# Design review: an antibody Fv against the Noc_2718 YcgL domain

The target is the YcgL domain of the putative HAD-like hydrolase Noc_2718 from Nitrosococcus oceani.

Target sequence: QSCAIYRSCKRNDSYLYVESQDDFSRVPGKLLEMLGKLEFVMRLELRPEISLAQANTREVMQMLREKGYFLQLSSREYRRS

Starting Fv, numbered sequentially along each chain: VH: QVQLQESGPGLVKPSETLSLTCTVSGFYSGALVLHWVRQAPGKGLEWLGVIADTGIQLYNTPFTSRLTISVDTSKNQFSLKLSSVTAADTAVYYCARDFNEYLEHWGQGTLVTVSS VL: EIVLTQSPDFQSVTPKEKVTITCRASQSIKNYLHWYQQKPDQSPKLLIKHASKLASGIPSRFSGSGSGTDFTLTINSLEAEDAATYYCQQSYISPYTFGQGTKLEIK

In silico complex, binder last:
């Protein structure tokens, strides 16, 4: 399962997963407005054994197939001063 | 431009843990996605793993039980720990920043020798 | 795991000649193939990104081509400073991997 991961500049601890880089067509418009500017993090071919720090990988893969996006809200441990 | 610098002990005894730090400084934009790559003397490049500031970590298959990569965002420092080392782990260790799939910025590398 | 096989392992070449290095992937990696140059006692330096795009600051005598499984790095009119080891690297599917390297020496 291909995915591309973006970080919200407006909501620093929020991450948006989509199926392919630069394709937000399956993301609700109000969600995009809430997230504001998105900063690309990385592209990844997901497999069940890959560990995502704050998300269940199988769940992310299922959501990407069914809805075309997955929203990971808030974790401060990855951006702490 | 972003600058990367590896640091750590140059000599480690067999069976002990190799511990390295990569310090990120200078000007950069975007997320920090950092890879560790090593090179045994006279040999090729070997990818060890990657960590993103999202907390995503990926490890090369032979290292999944021995290797830990971490980040301290308050210090812009990335760490590598490799346990139970042998002479086969003697290498120059590099950190490199990934932006858009390719490794454009590399540290100078640090040689770690595993010897009694 | 995706294996990248480079050819040749070693080549001794005359300045101003054209040099071609190949990289073959064990399965399709699309255009997620990058080339690096490494001189003795130095860090690798990015040359070509995404199979064919020249990296910033790299002389135009370097070029890359290919997609899928077969990729080529070309040095048109070799310079003495191009003596180095060259590596291909794939970023398509983890674990990411490097080719075994190609060492170029100047006659």
């Amino acid at each position: 399962q291909s995915c591309a991961i973006y970080r919200s500049c407006k909501r620093n601890d929020s991450y948006l997963y989509v199926e392919s880089q630069d394709d937000f067509s399956r993301v609700p418009g109000k969600l995009l407005e809430m997230l504001g500017k998105l900063e690309f993090v990385m592209r990844l071919e997901l497999r069940p054994e890959i560990s995502l720090a704050q998300a269940n990988t199988r769940e992310v893969m299922q959501m990407l197939r069914e809805k075309g996006y997955f929203l990971q809200l808030s974790s401060r441990e990855y951006r702490r001063s | 431009q972003v600058q990367l610098q590896e640091s750590g002990p140059g000599l480690v005894k067999p069976s002990e843990t190799l511990s390295l730090t990569c310090t990120v400084s200078g000007f950069y934009s975007g997320a920090l996605v950092l890879h560790w790559v090593r090179q045994a003397p006279g040999k090729g490049l070997e990818w060890l793993g990657v960590i993103a500031d999202t907390g995503i970590q990926l490890y090369n298959t032979p290292f999944t039980s021995r290797l830990t990569i971490s980040v301290d965002t308050s210090k812009n420092q990335f760490s590598l720990k490799l346990s139970s080392v042998t002479a086969a782990d003697t290498a120059v260790y590099y950190c490199a920043r990934d932006f858009n799939e390719y490794l454009e910025h590399w540290g100078q590398g640090t040689l770690v020798t595993v010897s009694s | 795991e995706i294996v990248l096989t480079q050819s040749p392992d070693f080549q001794s070449v005359t300045p101003k000649e054209k040099v071609t290095i190949t990289c073959r992937a064990s399965q399709s990696i699309k255009n997620y193939l990058h080339w690096y140059q490494q001189k003795p006692d130095q860090s690798p330096k990015l040359l070509i990104k995404h199979a064919s795009k020249l990296a910033s600051g790299i002389p135009s005598r370097f070029s890359g081509s290919g997609s899928g499984t077969d990729f080529t790095l070309t040095i048109n009119s070799l310079e003495a400073e191009d003596a180095a080891t060259y590596y291909c690297q794939q970023s398509y599917i983890s674990p990411y991997t490097f080719g075994q390297g190609t060492k170029l020496e100047i006659k």

Every structure and outcome here comes from prediction, not from measurement.

## 1. Heavy-chain G30→N / light-chain Y32→D

This variant comes out far behind the starting design in the prediction. Originally, heavy-chain G30 hydrogen-bonds through its backbone to target E39, and light-chain Y32 rests against target R43. The variant cannot be placed reliably on the target, so no new contacts explain the loss.

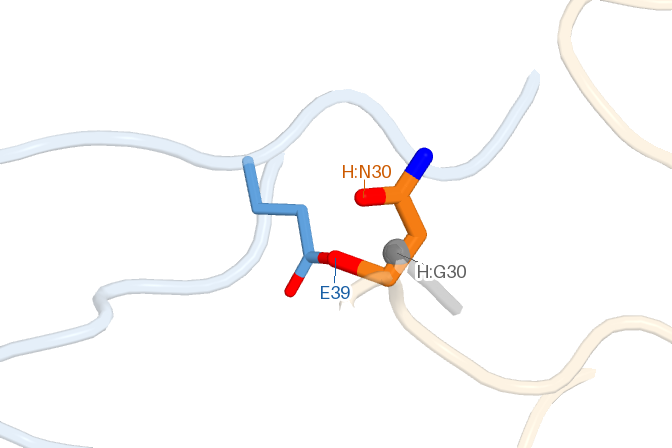
Heavy-chain G30→N near target E39, with the old residue gray, the new one orange and the target blue. Each close-up shows one of several predicted models, with close polar atoms joined by dashes; a bond that most other predictions lack is treated as absent in the text.

## 2. Heavy-chain G30→H / T54→W

The prediction puts this pair behind the start. Heavy-chain H30 still bonds to target E39. Where threonine met only target Y15, tryptophan also covers I5, V41 and M42 and hydrogen-bonds to Y17. However, heavy-chain D53 loses its salt bridge to target R7, and heavy-chain V33 and I56 lose packing, suggesting that the large ring displaces its neighbours.

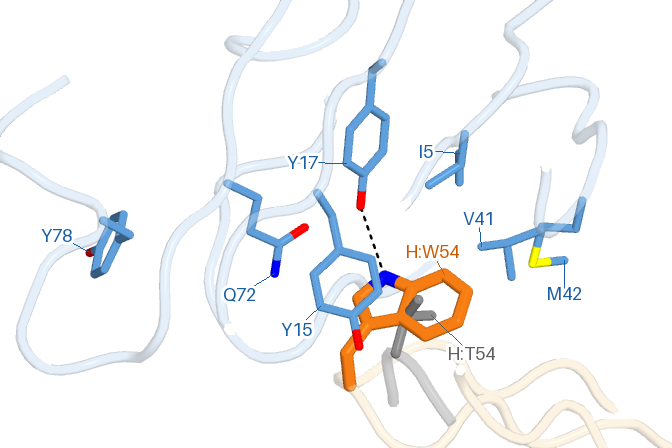
Heavy-chain T54→W among target I5, Y15, Y17, V41 and M42.

## 3. Heavy-chain G30→Y / V33→F

With two added aromatics, the design comes out far behind. Heavy-chain G30 and V33 originally meet target E39 and V41, respectively. The rings may need more room than these sites offer, but the modelled complex is too uncertain to show it.

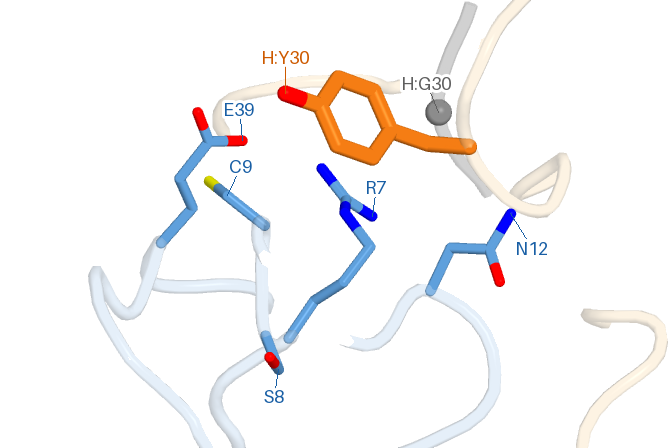
Heavy-chain G30→Y near target R7, C9 and E39, with the old binder laid onto the new pose.

## 4. Heavy-chain L58→W / light-chain Y92→H

This variant also falls far behind in the prediction. It alters the leucine lying against target I50 and the tyrosine whose backbone bonds to target R43. No dependable binding geometry emerges, and neither substitution can be blamed alone.

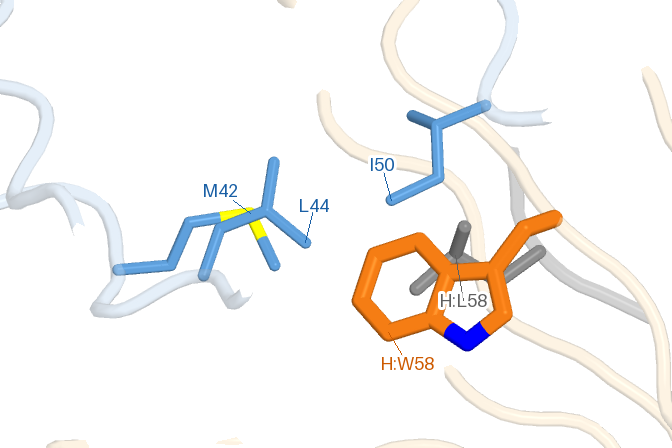
Heavy-chain L58→W beside target M42, L44 and I50.

## 5. Heavy-chain A31→I / D53→P / I56→V

These three come out slightly behind the start. Heavy-chain P53 gives up the salt bridge to target R7 for contact with target V41, while heavy-chain residue 31 moves from V41 to R7. The new valine keeps target M42 and exchanges target L52 for L44. Added nonpolar packing may nearly offset the lost charge pair.

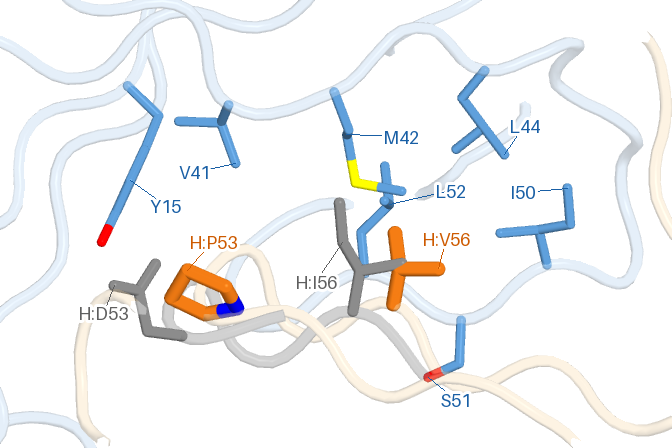
Heavy-chain D53→P / I56→V with target Y15, V41, M42, L44 and L52.

## 6. Heavy-chain T54→F / I56→M

In the prediction, this pair finishes behind. Phenylalanine spreads over target I5, Y15, V41 and M42, and methionine adds target I50. The binder shifts, however, breaking the salt bridge between heavy-chain D53 and target R7. The extra hydrophobic contact apparently does not repay the rearrangement.

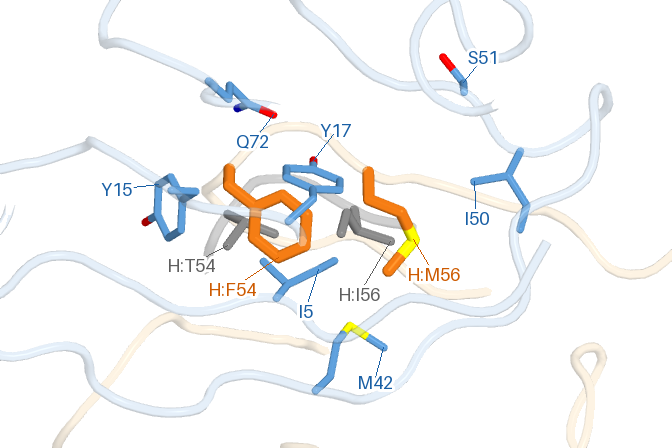
Heavy-chain T54→F / I56→M against target I5, Y15, M42 and I50.

## 7. Heavy-chain L58→Y / light-chain Y96→L

The variant comes out far behind the start. Heavy-chain Y58 keeps target I50 and adds a hydrogen bond to target R47, but light-chain L96 loses the tyrosine's faint contact with target R43 and L44. Heavy-chain E101 also stops packing against target R43, and light-chain I93 leaves target E45, so either original residue may help position the surrounding loops.

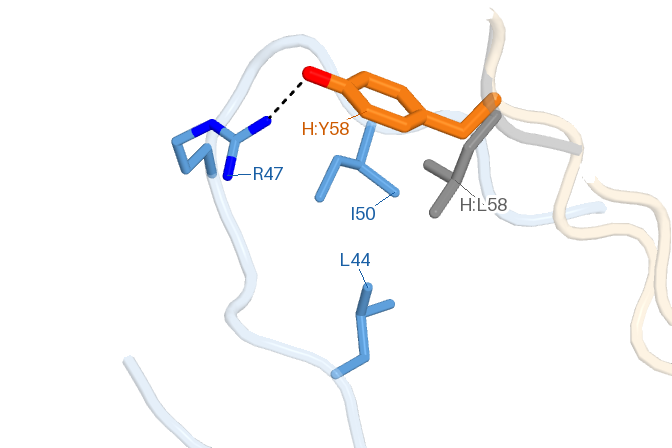
Heavy-chain L58→Y near target L44, R47 and I50.

## 8. Heavy-chain D53→P / T54→R

Together these land behind in the prediction. The arginine forms a salt bridge with target D13 and hydrogen bonds with target A53 and Q54, while proline forfeits the bridge to target R7. Exposed polar contacts compete with water, so the gains may be worth less than they appear.

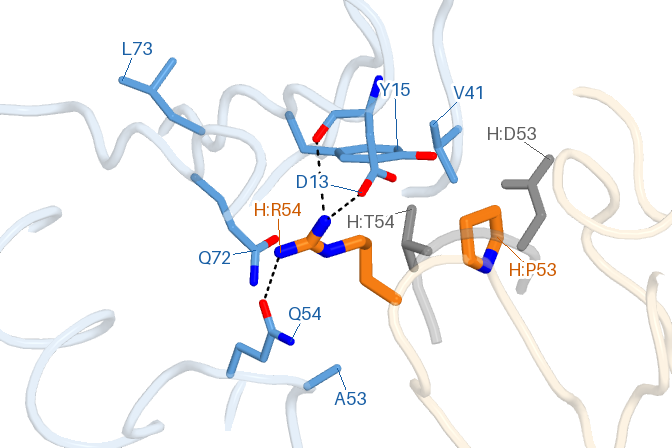
Heavy-chain D53→P / T54→R with target D13, Y15, V41 and Q54.

## 9. Heavy-chain G55→Y / light-chain Y92→Q

This variant comes out about level with the start, which remains the running best. Glycine only grazed target A53, whereas heavy-chain Y55 reaches target Y15, Y17 and Q72. Light-chain Q92 still bonds to target R43. Heavy-chain T54, I56 and L58 each lose packing, which plausibly cancels the gain.

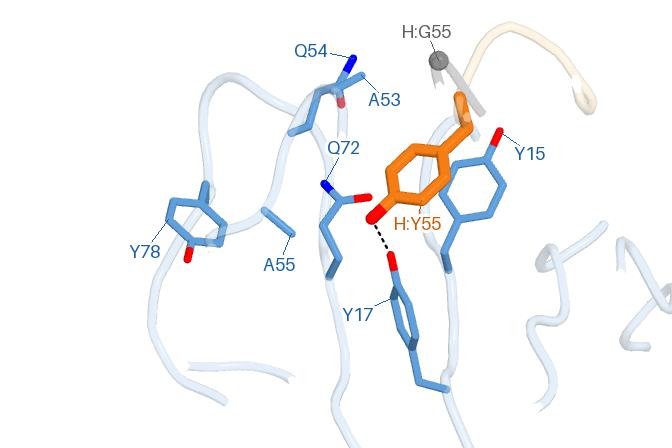
Heavy-chain G55→Y beside target Y15, Y17, A53 and Q72.

## 10. Heavy-chain D53→K / light-chain Y92→E

These charge changes leave the design far behind in the prediction. Lysine cannot replace aspartate's salt bridge to the positive target R7 and only brushes target Y15. Glutamate gains a bridge to target R43, but light-chain I93 and S94 lose target E45 and R47, respectively. Either site could contribute to the drop.

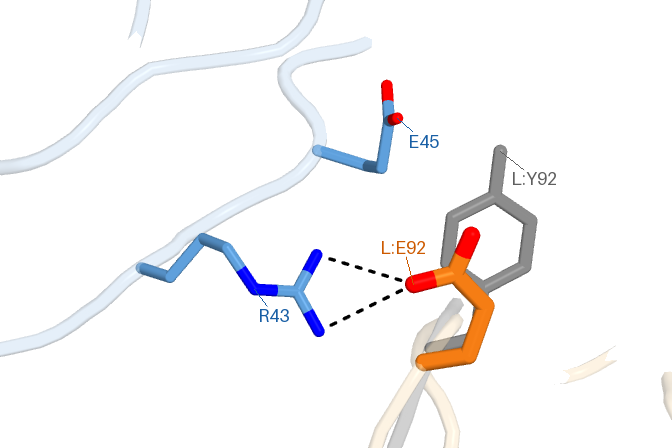
Light-chain Y92→E with target R43 and E45.

## 11. Heavy-chain A31→Q / light-chain Y96→D

The pair comes out far behind the start. The alanine originally sits against target V41, and the tyrosine skims target R43 and L44. More polar groups may be costly to bury here, though there is no trustworthy arrangement to check this against.

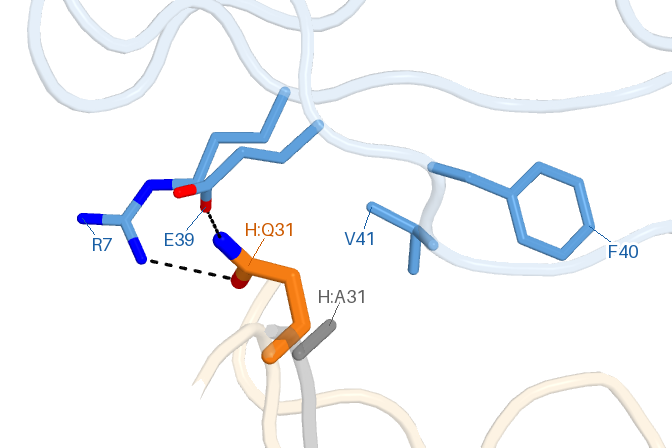
Heavy-chain A31→Q near target R7, E39, F40 and V41.

## 12. Heavy-chain S29→I / D53→V / T54→R

The prediction places this variant far behind. Isoleucine scarcely reaches the target, and valine trades the bridge to target R7 for packing against Y15 and V41. Arginine bonds to target Q54 and S74 but lies close to target R76. That repulsion, or an accompanying shift of the binder, may be responsible.

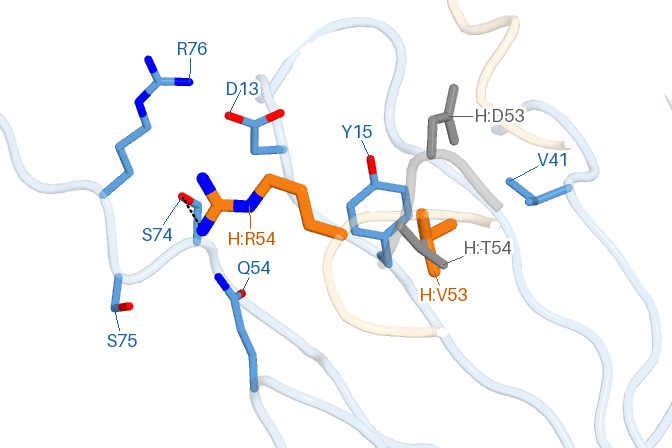
Heavy-chain D53→V / T54→R among target Y15, V41, Q54, S74 and R76.

## 13. Heavy-chain A31→W / T54→Y / Q57→L

This combination likewise comes out far behind. The original residues meet target V41, Y15 and, faintly, S51. Crowding by two large rings is a possible cause, but the binder's placement is too unsure to interpret.

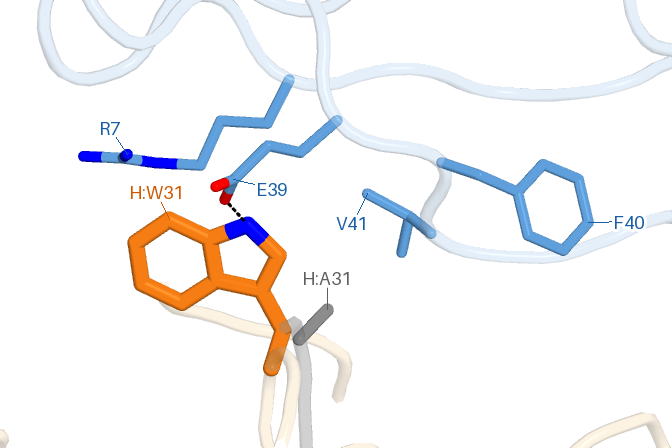
Heavy-chain A31→W beside target R7, E39, F40 and V41.

## 14. Heavy-chain L32→S / light-chain Y92→E

Here the design ends up behind in the prediction. Serine just reaches target R7, where leucine had no lasting contact. Glutamate forms a salt bridge with target R43 but also approaches the negative target E45. Heavy-chain L58 loses target I50, and light-chain S94 loses a bond to target R47, which may outweigh the new bridge.

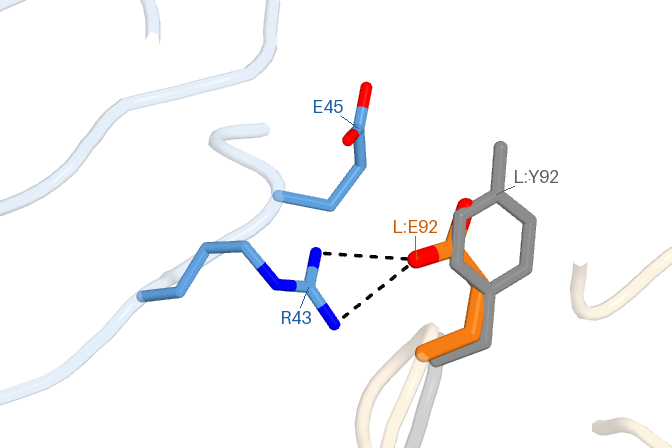
Light-chain Y92→E alongside target R43 and E45.

## 15. Heavy-chain T54→M / I56→L / light-chain Y96→L

This variant comes out behind the start. Heavy-chain M54 extends from target Y15 to I5 and M42, and heavy-chain L56 swaps target L52 for L44. Light-chain L96 makes no lasting contact, and light-chain S94 loses a bond to target R47. The contacts do not single out a cause.

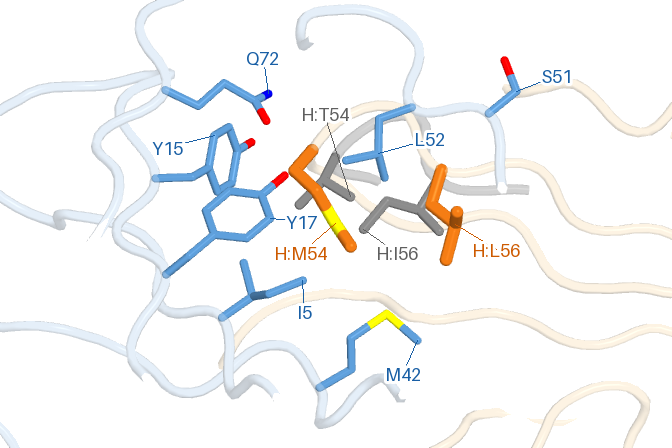
Heavy-chain T54→M / I56→L with target I5, Y15, M42 and L52.

## 16. Heavy-chain L32→S / T54→N / G55→I

This variant comes out ahead in the prediction and becomes the running best. Heavy-chain I55 takes over packing against target Y15 and forms a backbone-to-backbone hydrogen bond with target A53. The asparagine and serine make little or no contact. Heavy-chain D53 keeps its bridge to target R7 and gains a bond to target Y15. Heavy-chain position 55 may be a better place than 54 for a hydrophobic side chain, although the substitutions are not isolated.

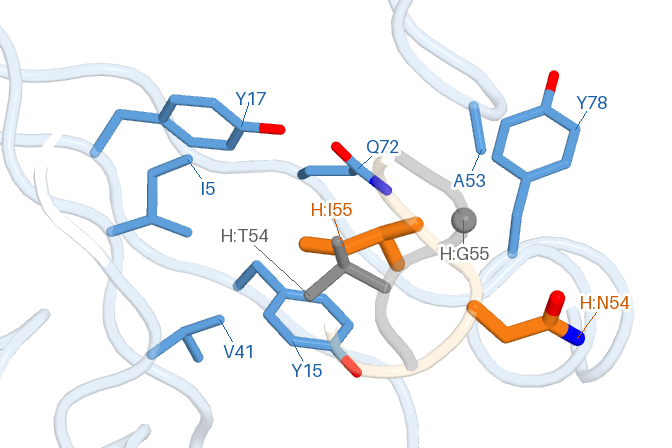
Heavy-chain T54→N / G55→I near target I5, Y15, V41 and A53.

## 17. Heavy-chain D53→V / light-chain Y92→E

Added to variant 16, this pair comes out slightly ahead, and both are carried forward. Valine surrenders the bridge to target R7 but bonds to target Y15 through its backbone. Glutamate replaces a backbone bond to target R43 with a salt bridge, despite nearby target E45. Heavy-chain N54 gains bonds to target D13 and Y15. Both substitutions appear in earlier losing variants, so their value probably depends on the surrounding sequence.

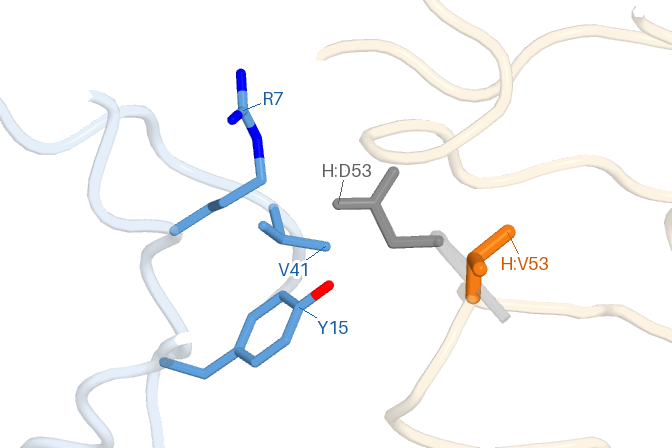
Heavy-chain D53→V with target R7, Y15 and V41.

## 18. Heavy-chain A31→I / I56→V

The prediction puts this pair ahead of variant 17, and both are kept. Heavy-chain I31 loses alanine's contact with target R7, while heavy-chain V56 retains target M42 and L52 but releases I50. These contacts do not explain the gain. The same pair falls slightly behind in variant 5, with heavy-chain D53→P and a different background.

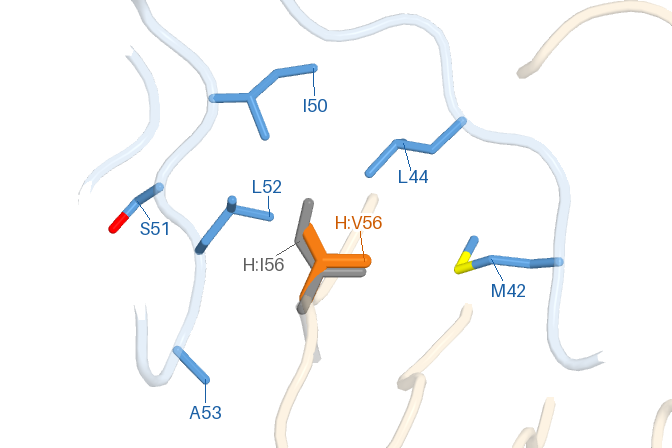
Heavy-chain I56→V among target M42, L44, I50 and L52.

## The final design

Variant 18 is the overall best, far ahead of the start in the prediction and with a confidently modelled interface. It carries heavy-chain A31→I / L32→S / D53→V / T54→N / G55→I / I56→V and light-chain Y92→E.

Final sequence: VH: QVQLQESGPGLVKPSETLSLTCTVSGFYSGISVLHWVRQAPGKGLEWLGVIAVNIVQLYNTPFTSRLTISVDTSKNQFSLKLSSVTAADTAVYYCARDFNEYLEHWGQGTLVTVSS VL: EIVLTQSPDFQSVTPKEKVTITCRASQSIKNYLHWYQQKPDQSPKLLIKHASKLASGIPSRFSGSGSGTDFTLTINSLEAEDAATYYCQQSEISPYTFGQGTKLEIK

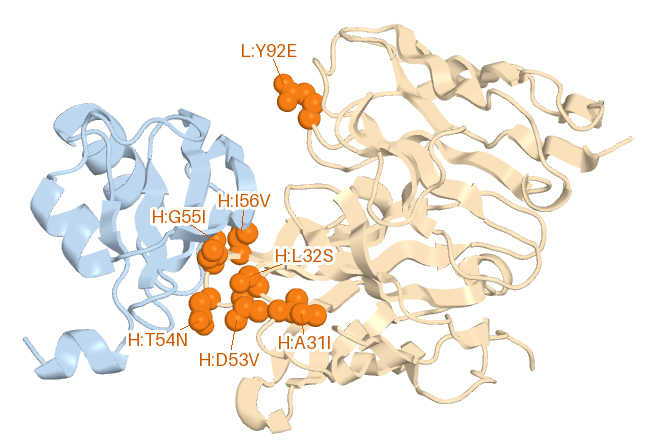
The final complex, with the target pale blue, the binder pale orange and the substituted side chains as orange spheres.

## What this target wants

The predictions favor modest aliphatic side chains in CDR-H2: heavy-chain I55 against target I5, Y15 and V41, with its backbone bonded to target A53, and heavy-chain V56 against target M42 and L52. Beside them, the compact, polar heavy-chain N54 bonds to target Y15, Q54 and Q72, and heavy-chain V53 offers its backbone to target Y15. In CDR-H1, heavy-chain S32 bonds to target R7 and heavy-chain V33 covers target V41. A salt bridge to target R7 is dispensable in this setting.

The other predicted anchor is target R43, which suits acidic and aromatic partners. Heavy-chain E101 and light-chain E92 form salt bridges with it, light-chain Y32 lies against it, and light-chain S91 adds a backbone hydrogen bond.

The predictions disfavor variants with large side chains at heavy-chain position 54, aromatics at heavy-chain 33 or 58, or replacements of heavy-chain G30 or light-chain Y96. Every variant combines substitutions, so these cautions are inferences. Overall, the favored designs fit the hydrophobic patch with moderately sized side chains while keeping target R43 surrounded.